# Reshaping a nanobody interface against a *Penicillium* PhzF protein

The target is a phenazine biosynthesis PhzF protein from *Penicillium*, possibly a single domain of it. The binding site spans loops, strands and part of a helix, mixing nonpolar patches with charged side chains.

Target sequence: MKEAKVHVLRVSPPSPEGEDTIAVMLNAKDMPNQEMREVALRQGHMSGFVFPTPVGFEFCHYEIRFWTPQCELVRCSHVMIGTVWLLSKLGVTLQDNLRILTKCGLMDARSTKAVVNTDSTKGATWDI

The binder is a 116-residue nanobody, numbered sequentially rather than by an antibody scheme.

Starting sequence: QVQLQESGGGLVQPGGSLRLSCAASGDTSSFWLQGWYRQSPGKQRELVATIFRVGNTYHVYSVKGRFTISRENAKNAWYLQMNSLKPEDTGVYYCHARDDDRRESWGQGTQVTVSS

Structure prediction before any mutation:
């Protein structure tokens, strides 16, 4: 049982590269780069890491970092879609509109029209 | 330990212009977020503008169209061009950076005073 929960999701349609499975960690505060890399490597999937925003960015709801098992990405729409869906599904946020700080800038996301993956139980452990 | 130093503050009349500079004392290649904050008398420090590693920028609504953030990577420096200054822009301006490990660096602040 992991102290910090990792959610494994199937997101449809697959990414342009054919990847349909992502990992998401909703509570990544204080996690350094090496730890994020180790999580992504252990999961073997594109991974999203959710952080609180920095001082002065209170107009944003979250900061998200994106990692593959090999490297960090500054953007990953597939992981973003799955992460925002998960935040809404678990009741962590009640808002339909989220502003997300990423390494490539500020992004707006809506959770109510996300692709819901009914096959998300395949090859995944849920902590819901 | 990277140190940040602001310059270019001062006294200016309404409608005037100032250019703030931030110089870093060491390696800035790990910074992905560089920006400017200000603190007006009696208020909390607030974001003014930010530039991301990839080069895109964000300016808060109250300064959009009047202020422009820019960066010179070769000089480990970034700037705030402030045009059409108003008395409400008066405050202490701080440069700020955040690295890949989410560590933050702050300058000591430079005073900007806009008065007639």

Nothing here has been made or assayed: all structures and outcomes are computed.

Initially, the binder's Leu33, Tyr37, Leu47 and Thr50 meet the target's Val55–Phe59 loop, while its Trp32 and CDR2 cover the target's Leu101–Leu106 stretch. CDR3 supplies the salt bridges. Each mutant is compared with the parent sequence, meaning the best design so far.

## 1. Binder positions 54 and 100

The mutant p.Val54Trp/p.Asp100Glu scores far below the parent sequence. In CDR2, Trp54 keeps valine's contact with target Cys104 and reaches target Val74, but binder Phe52 loses target Leu106. In CDR3, Glu100 reproduces aspartate's contacts, including the salt bridge to target Lys103. The bulky indole may disturb neighbouring packing, though these small changes hardly explain so large a drop.

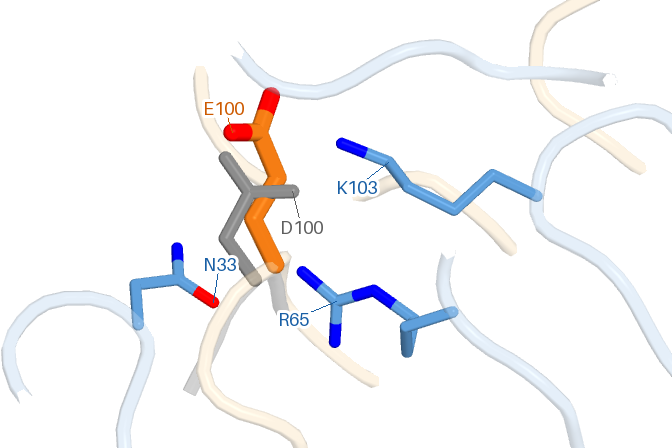
The p.Asp100Glu substitution near target Asn33, Arg65 and Lys103, with the old side chain gray, the new one orange and target residues blue. The close-ups each come from a single predicted structure, whose polar contacts are dashed; a bond that most other predictions lack is treated as absent in the text.

## 2. Binder positions 52 and 101

With p.Phe52Asn/p.Asp101Gln, predicted affinity decreases sharply. No reliable complex emerges, so only the old contacts can guide us. Binder Phe52 lies against target Leu101, Gly105 and Leu106, a nonpolar patch that a small amide would probably cover poorly. Binder Asp101 hydrogen-bonds to the backbone of target Asn33, so either substitution could contribute.

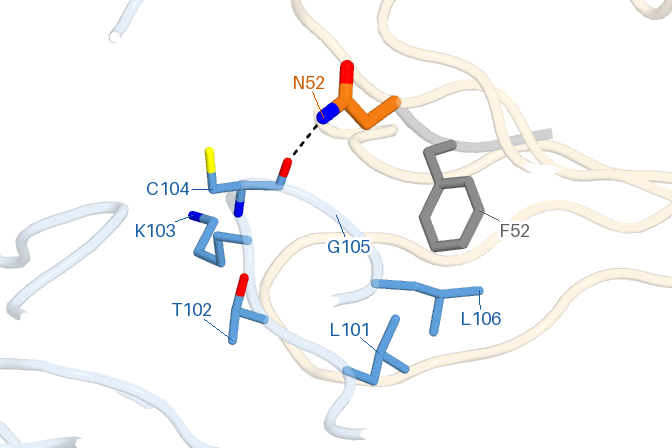
The p.Phe52Asn substitution beside target Leu101 through Leu106.

## 3. Binder positions 54, 58 and 101

The combination p.Val54Trp/p.Tyr58Gln/p.Asp101Asn ranks worse. Binder Trp54 spreads across target Val74, Lys103 and Cys104, and binder Asn101 preserves the backbone hydrogen bond to target Asn33. In CDR2, Gln58 retains target Leu106 but loses target Phe59, and that missing aromatic contact is one plausible cost.

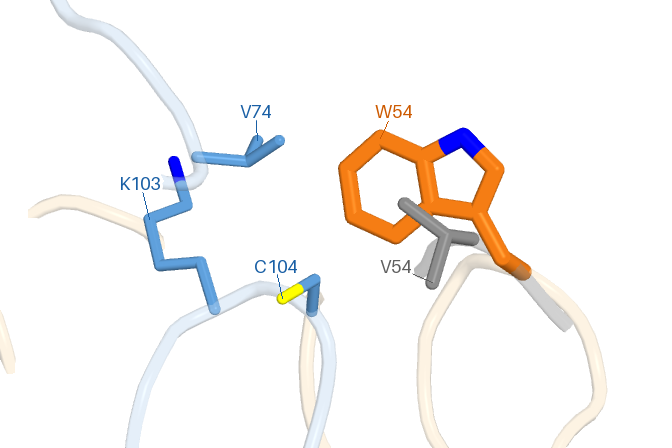
The p.Val54Trp substitution with target Val74, Lys103 and Cys104.

## 4. Binder positions 52, 100 and 104

Next, p.Phe52Tyr/p.Asp100Ser/p.Glu104Ser scores well below the parent sequence. Its placement on the target is uncertain. Binder Tyr52 adds a hydroxyl to a ring that had nonpolar partners, and binder Ser100 cannot replace the salt bridge to target Lys103. Binder Glu104 only grazes target Pro54 in the parent, making its replacement a less obvious suspect.

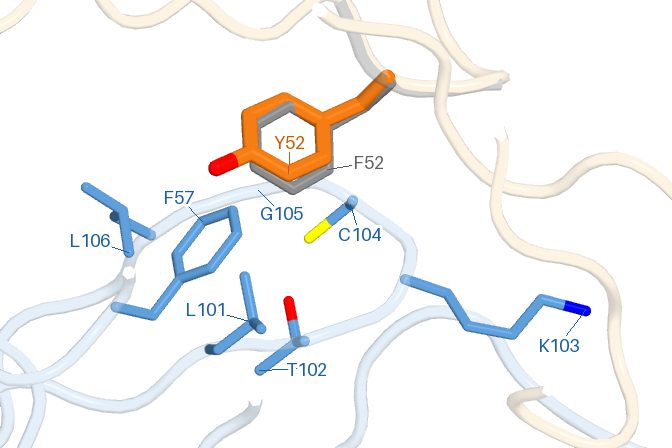
The p.Phe52Tyr substitution near target Phe57 and Leu101 through Leu106.

## 5. Binder positions 33, 52 and 102

Predicted affinity decreases steeply for p.Leu33Gly/p.Phe52Tyr/p.Arg102Pro. Again the binder finds no dependable position. Besides the added hydroxyl at 52, glycine removes the CDR1 side chain resting on target Phe57. Proline constrains CDR3 and removes an arginine that contacts target Phe51 and pairs with target Glu63. These effects cannot be separated.

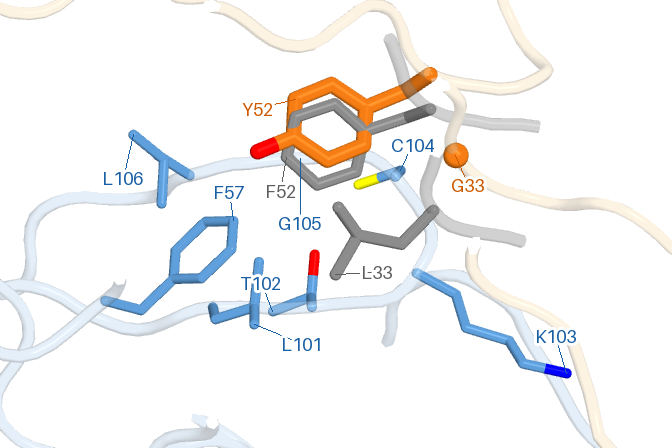
The p.Phe52Tyr and p.Leu33Gly substitutions near target Phe57 and Leu101 through Leu106.

## 6. Binder positions 53 and 56

The pair p.Arg53Gly/p.Asn56His ranks better and becomes the parent sequence. Binder Arg53 sat near the similarly charged target Lys103, so glycine may relieve repulsion. Binder His56 keeps asparagine's hydrogen bond to the backbone of target Cys104. Farther away, binder Arg102 trades its salt bridge with target Glu63 for a hydrogen bond to the backbone of target Met31.

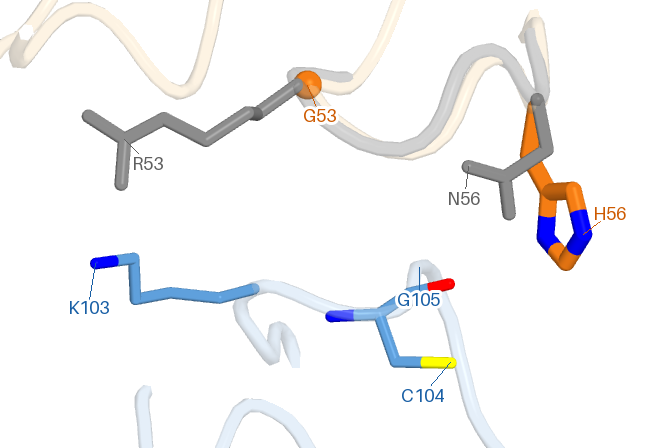
The p.Asn56His and p.Arg53Gly substitutions beside target Lys103, Cys104 and Gly105.

## 7. Binder positions 33 and 98

The mutant p.Leu33Tyr/p.Arg98Ile ranks much worse. Binder Tyr33 leaves target Phe57 for target Leu101 and Glu63, hydrogen-bonding to the latter. In CDR3, Ile98 still touches target Pro54 but cannot form arginine's salt bridge to target Glu63. The new hydrogen bond apparently does not offset what is lost.

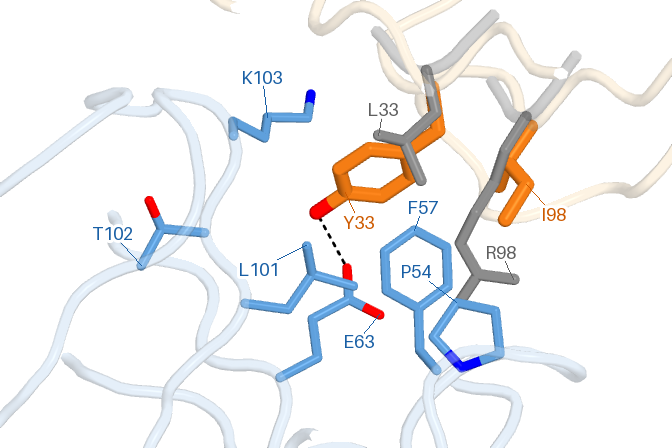
The p.Leu33Tyr and p.Arg98Ile substitutions among target Pro54, Phe57, Glu63 and Leu101.

## 8. Binder positions 50, 52 and 102

For p.Thr50Trp/p.Phe52Tyr/p.Arg102Phe, predicted affinity decreases greatly. The model offers no trustworthy binding geometry. Tryptophan may crowd the space where binder Thr50 meets target Phe57. Phenylalanine cannot supply the side-chain hydrogen bonds of binder Arg102, which reaches the backbone of target Met31. Binder Tyr52 is also present, as in two earlier mutants that scored poorly.

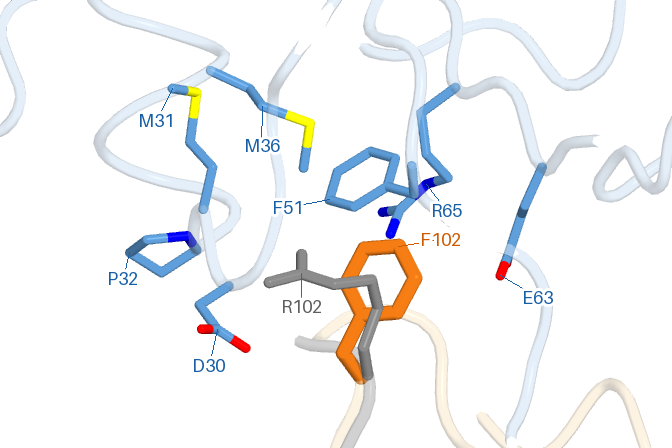
The p.Arg102Phe substitution near target Asp30, Met31, Phe51 and Arg65.

## 9. Binder positions 33, 58 and 98

The triple mutant p.Leu33Gly/p.Tyr58Arg/p.Arg98Lys scores far below the parent sequence. It has no convincing docked structure to inspect. Binder Lys98 conserves the charge that pairs with target Glu63. However, binder Gly33 has no side chain for target Phe57, and binder Arg58 replaces a ring that covers target Phe59 and Leu106. Weakened nonpolar packing is a reasonable inference.

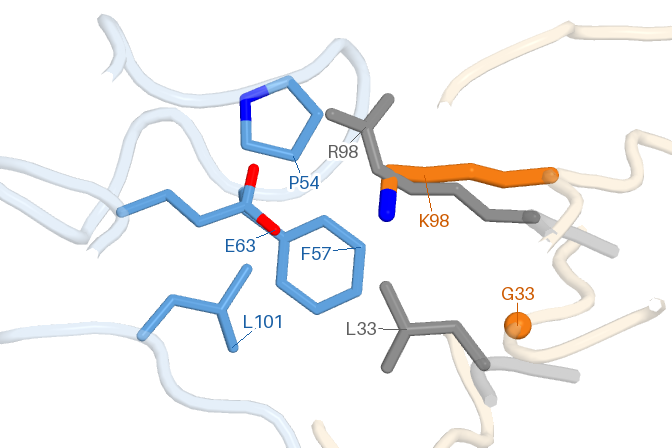
The p.Arg98Lys and p.Leu33Gly substitutions near target Pro54, Phe57 and Glu63.

## 10. Binder positions 34, 53 and 56

Predicted affinity increases with p.Gln34Met/p.Gly53Lys/p.His56Pro, and all three substitutions carry forward. The contacts do not explain the gain. Binder positions 34 and 53 make no persistent target contact before or after, and binder Pro56 merely brushes target Cys104, losing the hydrogen bond. Lys53 also restores a positive charge to the binder, so charge removal is at best an incomplete explanation for mutant 6.

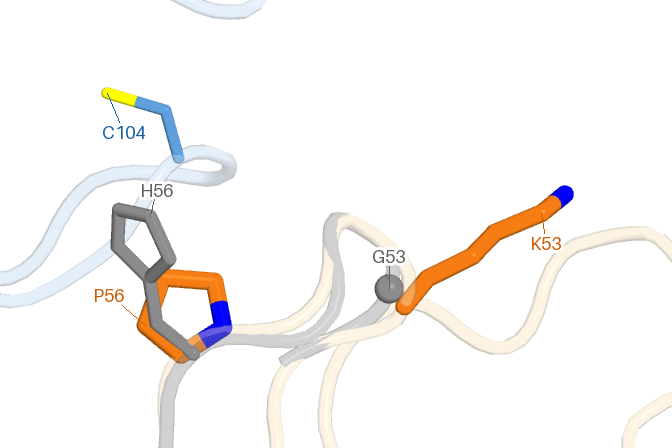
The p.His56Pro and p.Gly53Lys substitutions, shown with target Cys104.

## 11. Binder positions 33, 52 and 102

Against this new parent sequence, p.Leu33Phe/p.Phe52Tyr/p.Arg102His ranks far worse. Binder Phe33 keeps target Phe57 and adds target Pro54 and Leu101, but binder Tyr52 loses target Leu106. Binder His102 hydrogen-bonds to target Glu63 in place of arginine's bonds to the backbone of target Asp30 and Met31. Framework contacts shift too, suggesting that the larger rings alter how the binder sits.

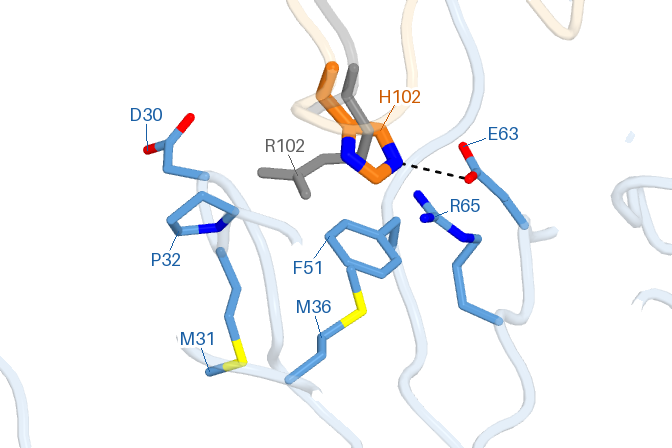
The p.Arg102His substitution among target Asp30, Met31, Phe51 and Glu63.

## 12. Binder positions 32, 56 and 58

A large decrease in predicted affinity follows p.Trp32Met/p.Pro56Tyr/p.Tyr58Trp. In CDR1, Trp32 spans target Glu63, Leu101 and Lys103, whereas methionine reaches only Lys103. Binder Trp58 keeps target Phe59 but gives up target Leu106, which binder Tyr56 now touches. Binder Asp100 gains a salt bridge to target Arg65, evidently too little to compensate.

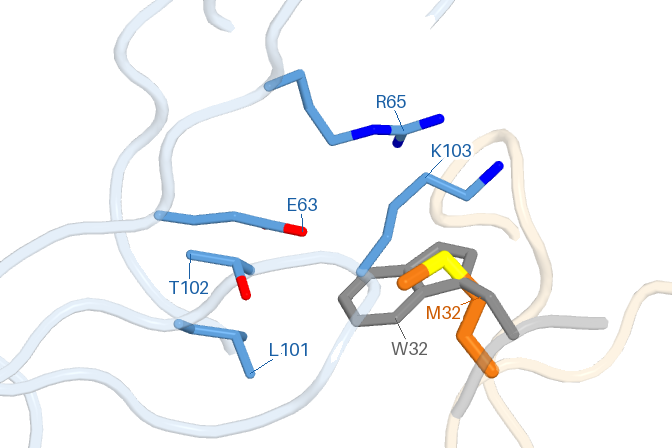
The p.Trp32Met substitution near target Glu63, Leu101 and Lys103.

## 13. Binder positions 58 and 101

The double mutant p.Tyr58Ile/p.Asp101Phe scores below the parent sequence. Binder Ile58 retains target Phe59 and Leu106 and adds target Ile128, although binder Phe52 slips off Leu106. Binder Phe101 loses aspartate's contact with target Pro32 and its backbone hydrogen bond to target Asn33. That edge of the site may prefer a small polar partner.

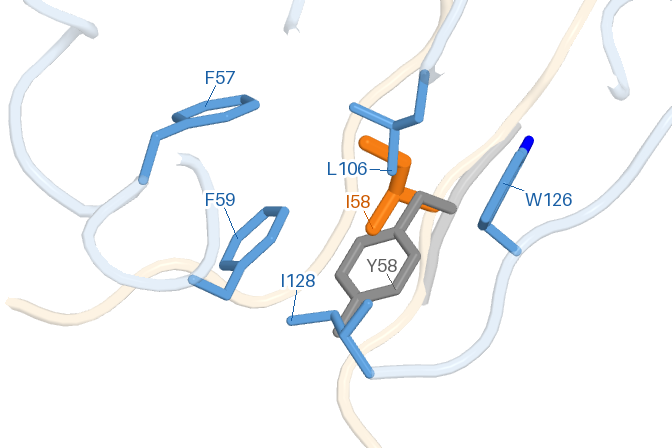
The p.Tyr58Ile substitution near target Phe59, Leu106 and Ile128, with the old binder laid onto the new pose.

## 14. Binder positions 52, 54 and 98

The mutant p.Phe52Gln/p.Val54Lys/p.Arg98Pro ranks much worse. Its binding mode is unresolved. Glutamine and lysine replace nonpolar CDR2 residues that cover target Leu101 and Cys104 through Leu106, while binder Pro98 cannot pair with target Glu63 and may distort CDR3. Any of these could account for the decline.

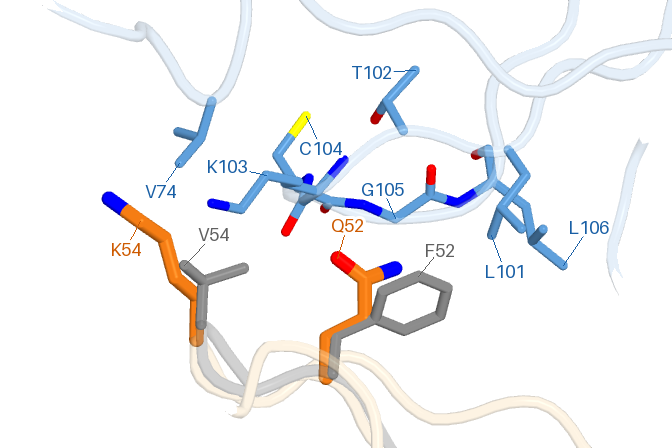
The p.Phe52Gln and p.Val54Lys substitutions near target Val74 and Leu101 through Leu106, with the mutant laid onto the earlier design's pose.

## 15. Binder positions 32 and 104

With p.Trp32Tyr/p.Glu104His, predicted affinity decreases. Binder Tyr32 hydrogen-bonds to target Glu63 and keeps target Lys103 but loses target Leu101, and neighbouring binder Leu33 loses target Phe57. Binder His104, like glutamate, only skims target Pro54. The smaller ring at 32 therefore looks the likelier cause.

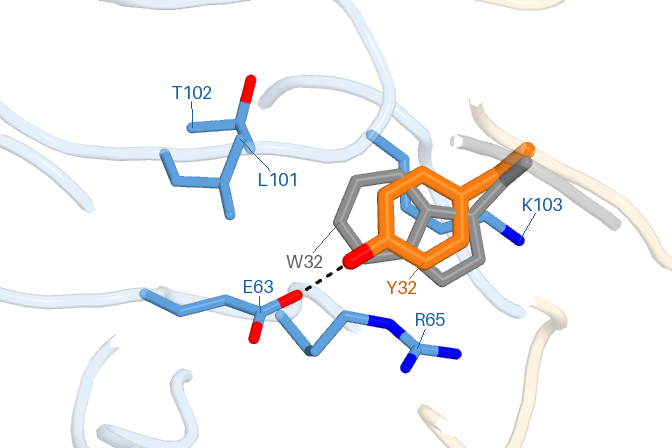
The p.Trp32Tyr substitution near target Glu63, Leu101 and Lys103.

## 16. Binder positions 56, 98 and 104

The combination p.Pro56Asn/p.Arg98Tyr/p.Glu104His scores above the parent sequence and replaces it. Binder Asn56 restores the backbone hydrogen bond to target Cys104. Binder Tyr98 keeps target Pro54 and exchanges the salt bridge with target Glu63 for packing and a hydrogen bond, so a neutral partner appears sufficient there. Binder His104 now settles against target Pro54, and binder Trp32 gains target Thr102. No single substitution can be credited.

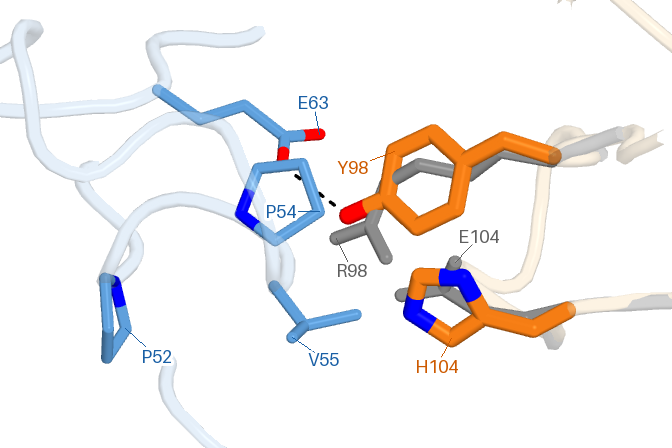
The p.Arg98Tyr and p.Glu104His substitutions near target Pro54 and Glu63.

## The resulting design

Mutant 16 is the best overall, ranking far better than the start, with a confidently predicted interface. Its net changes are p.Gln34Met/p.Arg53Lys/p.Arg98Tyr/p.Glu104His, since binder position 56 has returned to asparagine.

Final sequence: QVQLQESGGGLVQPGGSLRLSCAASGDTSSFWLMGWYRQSPGKQRELVATIFKVGNTYHVYSVKGRFTISRENAKNAWYLQMNSLKPEDTGVYYCHAYDDDRRHSWGQGTQVTVSS

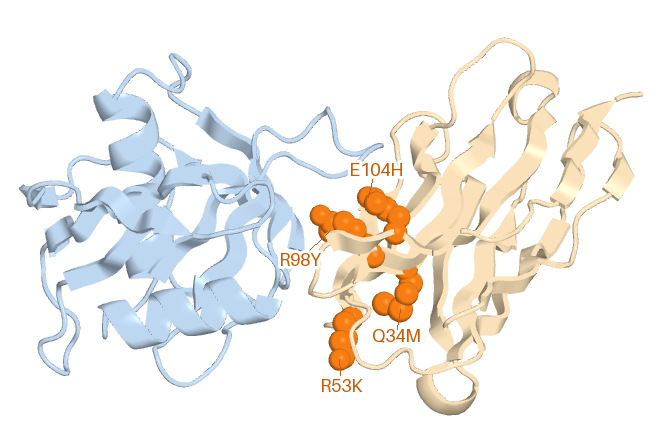
The final complex, with the target pale blue, the binder pale orange and side chains that differ from the start as orange spheres.

## What this target wants from a binder

Because substitutions always come in groups, preferences at single positions are inferences. The predictions favor keeping the binder's aromatic core: Trp32 across target Glu63 and Leu101 through Lys103, Phe52 on target Leu101, Gly105 and Leu106, and Tyr58 on target Phe59 and Leu106. Around these, they favor the binder's moderately sized Leu33 and Thr50 against target Phe57, and its Val54 against target Cys104. Framework Tyr37 and Leu47 also grip the target's Val55–Phe59 loop but are never varied.

In CDR3, the favored residues combine packing with polar contacts. Binder Tyr98 covers target Pro54 and hydrogen-bonds to Glu63, with binder His104 also on Pro54. Binder Asp100 pairs with target Lys103, binder Asp101 bonds to the backbone of target Asn33, and binder Arg102 lies on target Phe51 and Glu63. Binder positions 34, 53 and 56 appear more tolerant.

The predictions disfavor replacing binder Phe52, even with tyrosine, as well as shrinking Trp32, deleting or enlarging the Leu33 side chain, adding bulk at 50 or 54, and putting proline at 98 or 102. Extra contacts tend not to pay when the existing nonpolar packing is disturbed.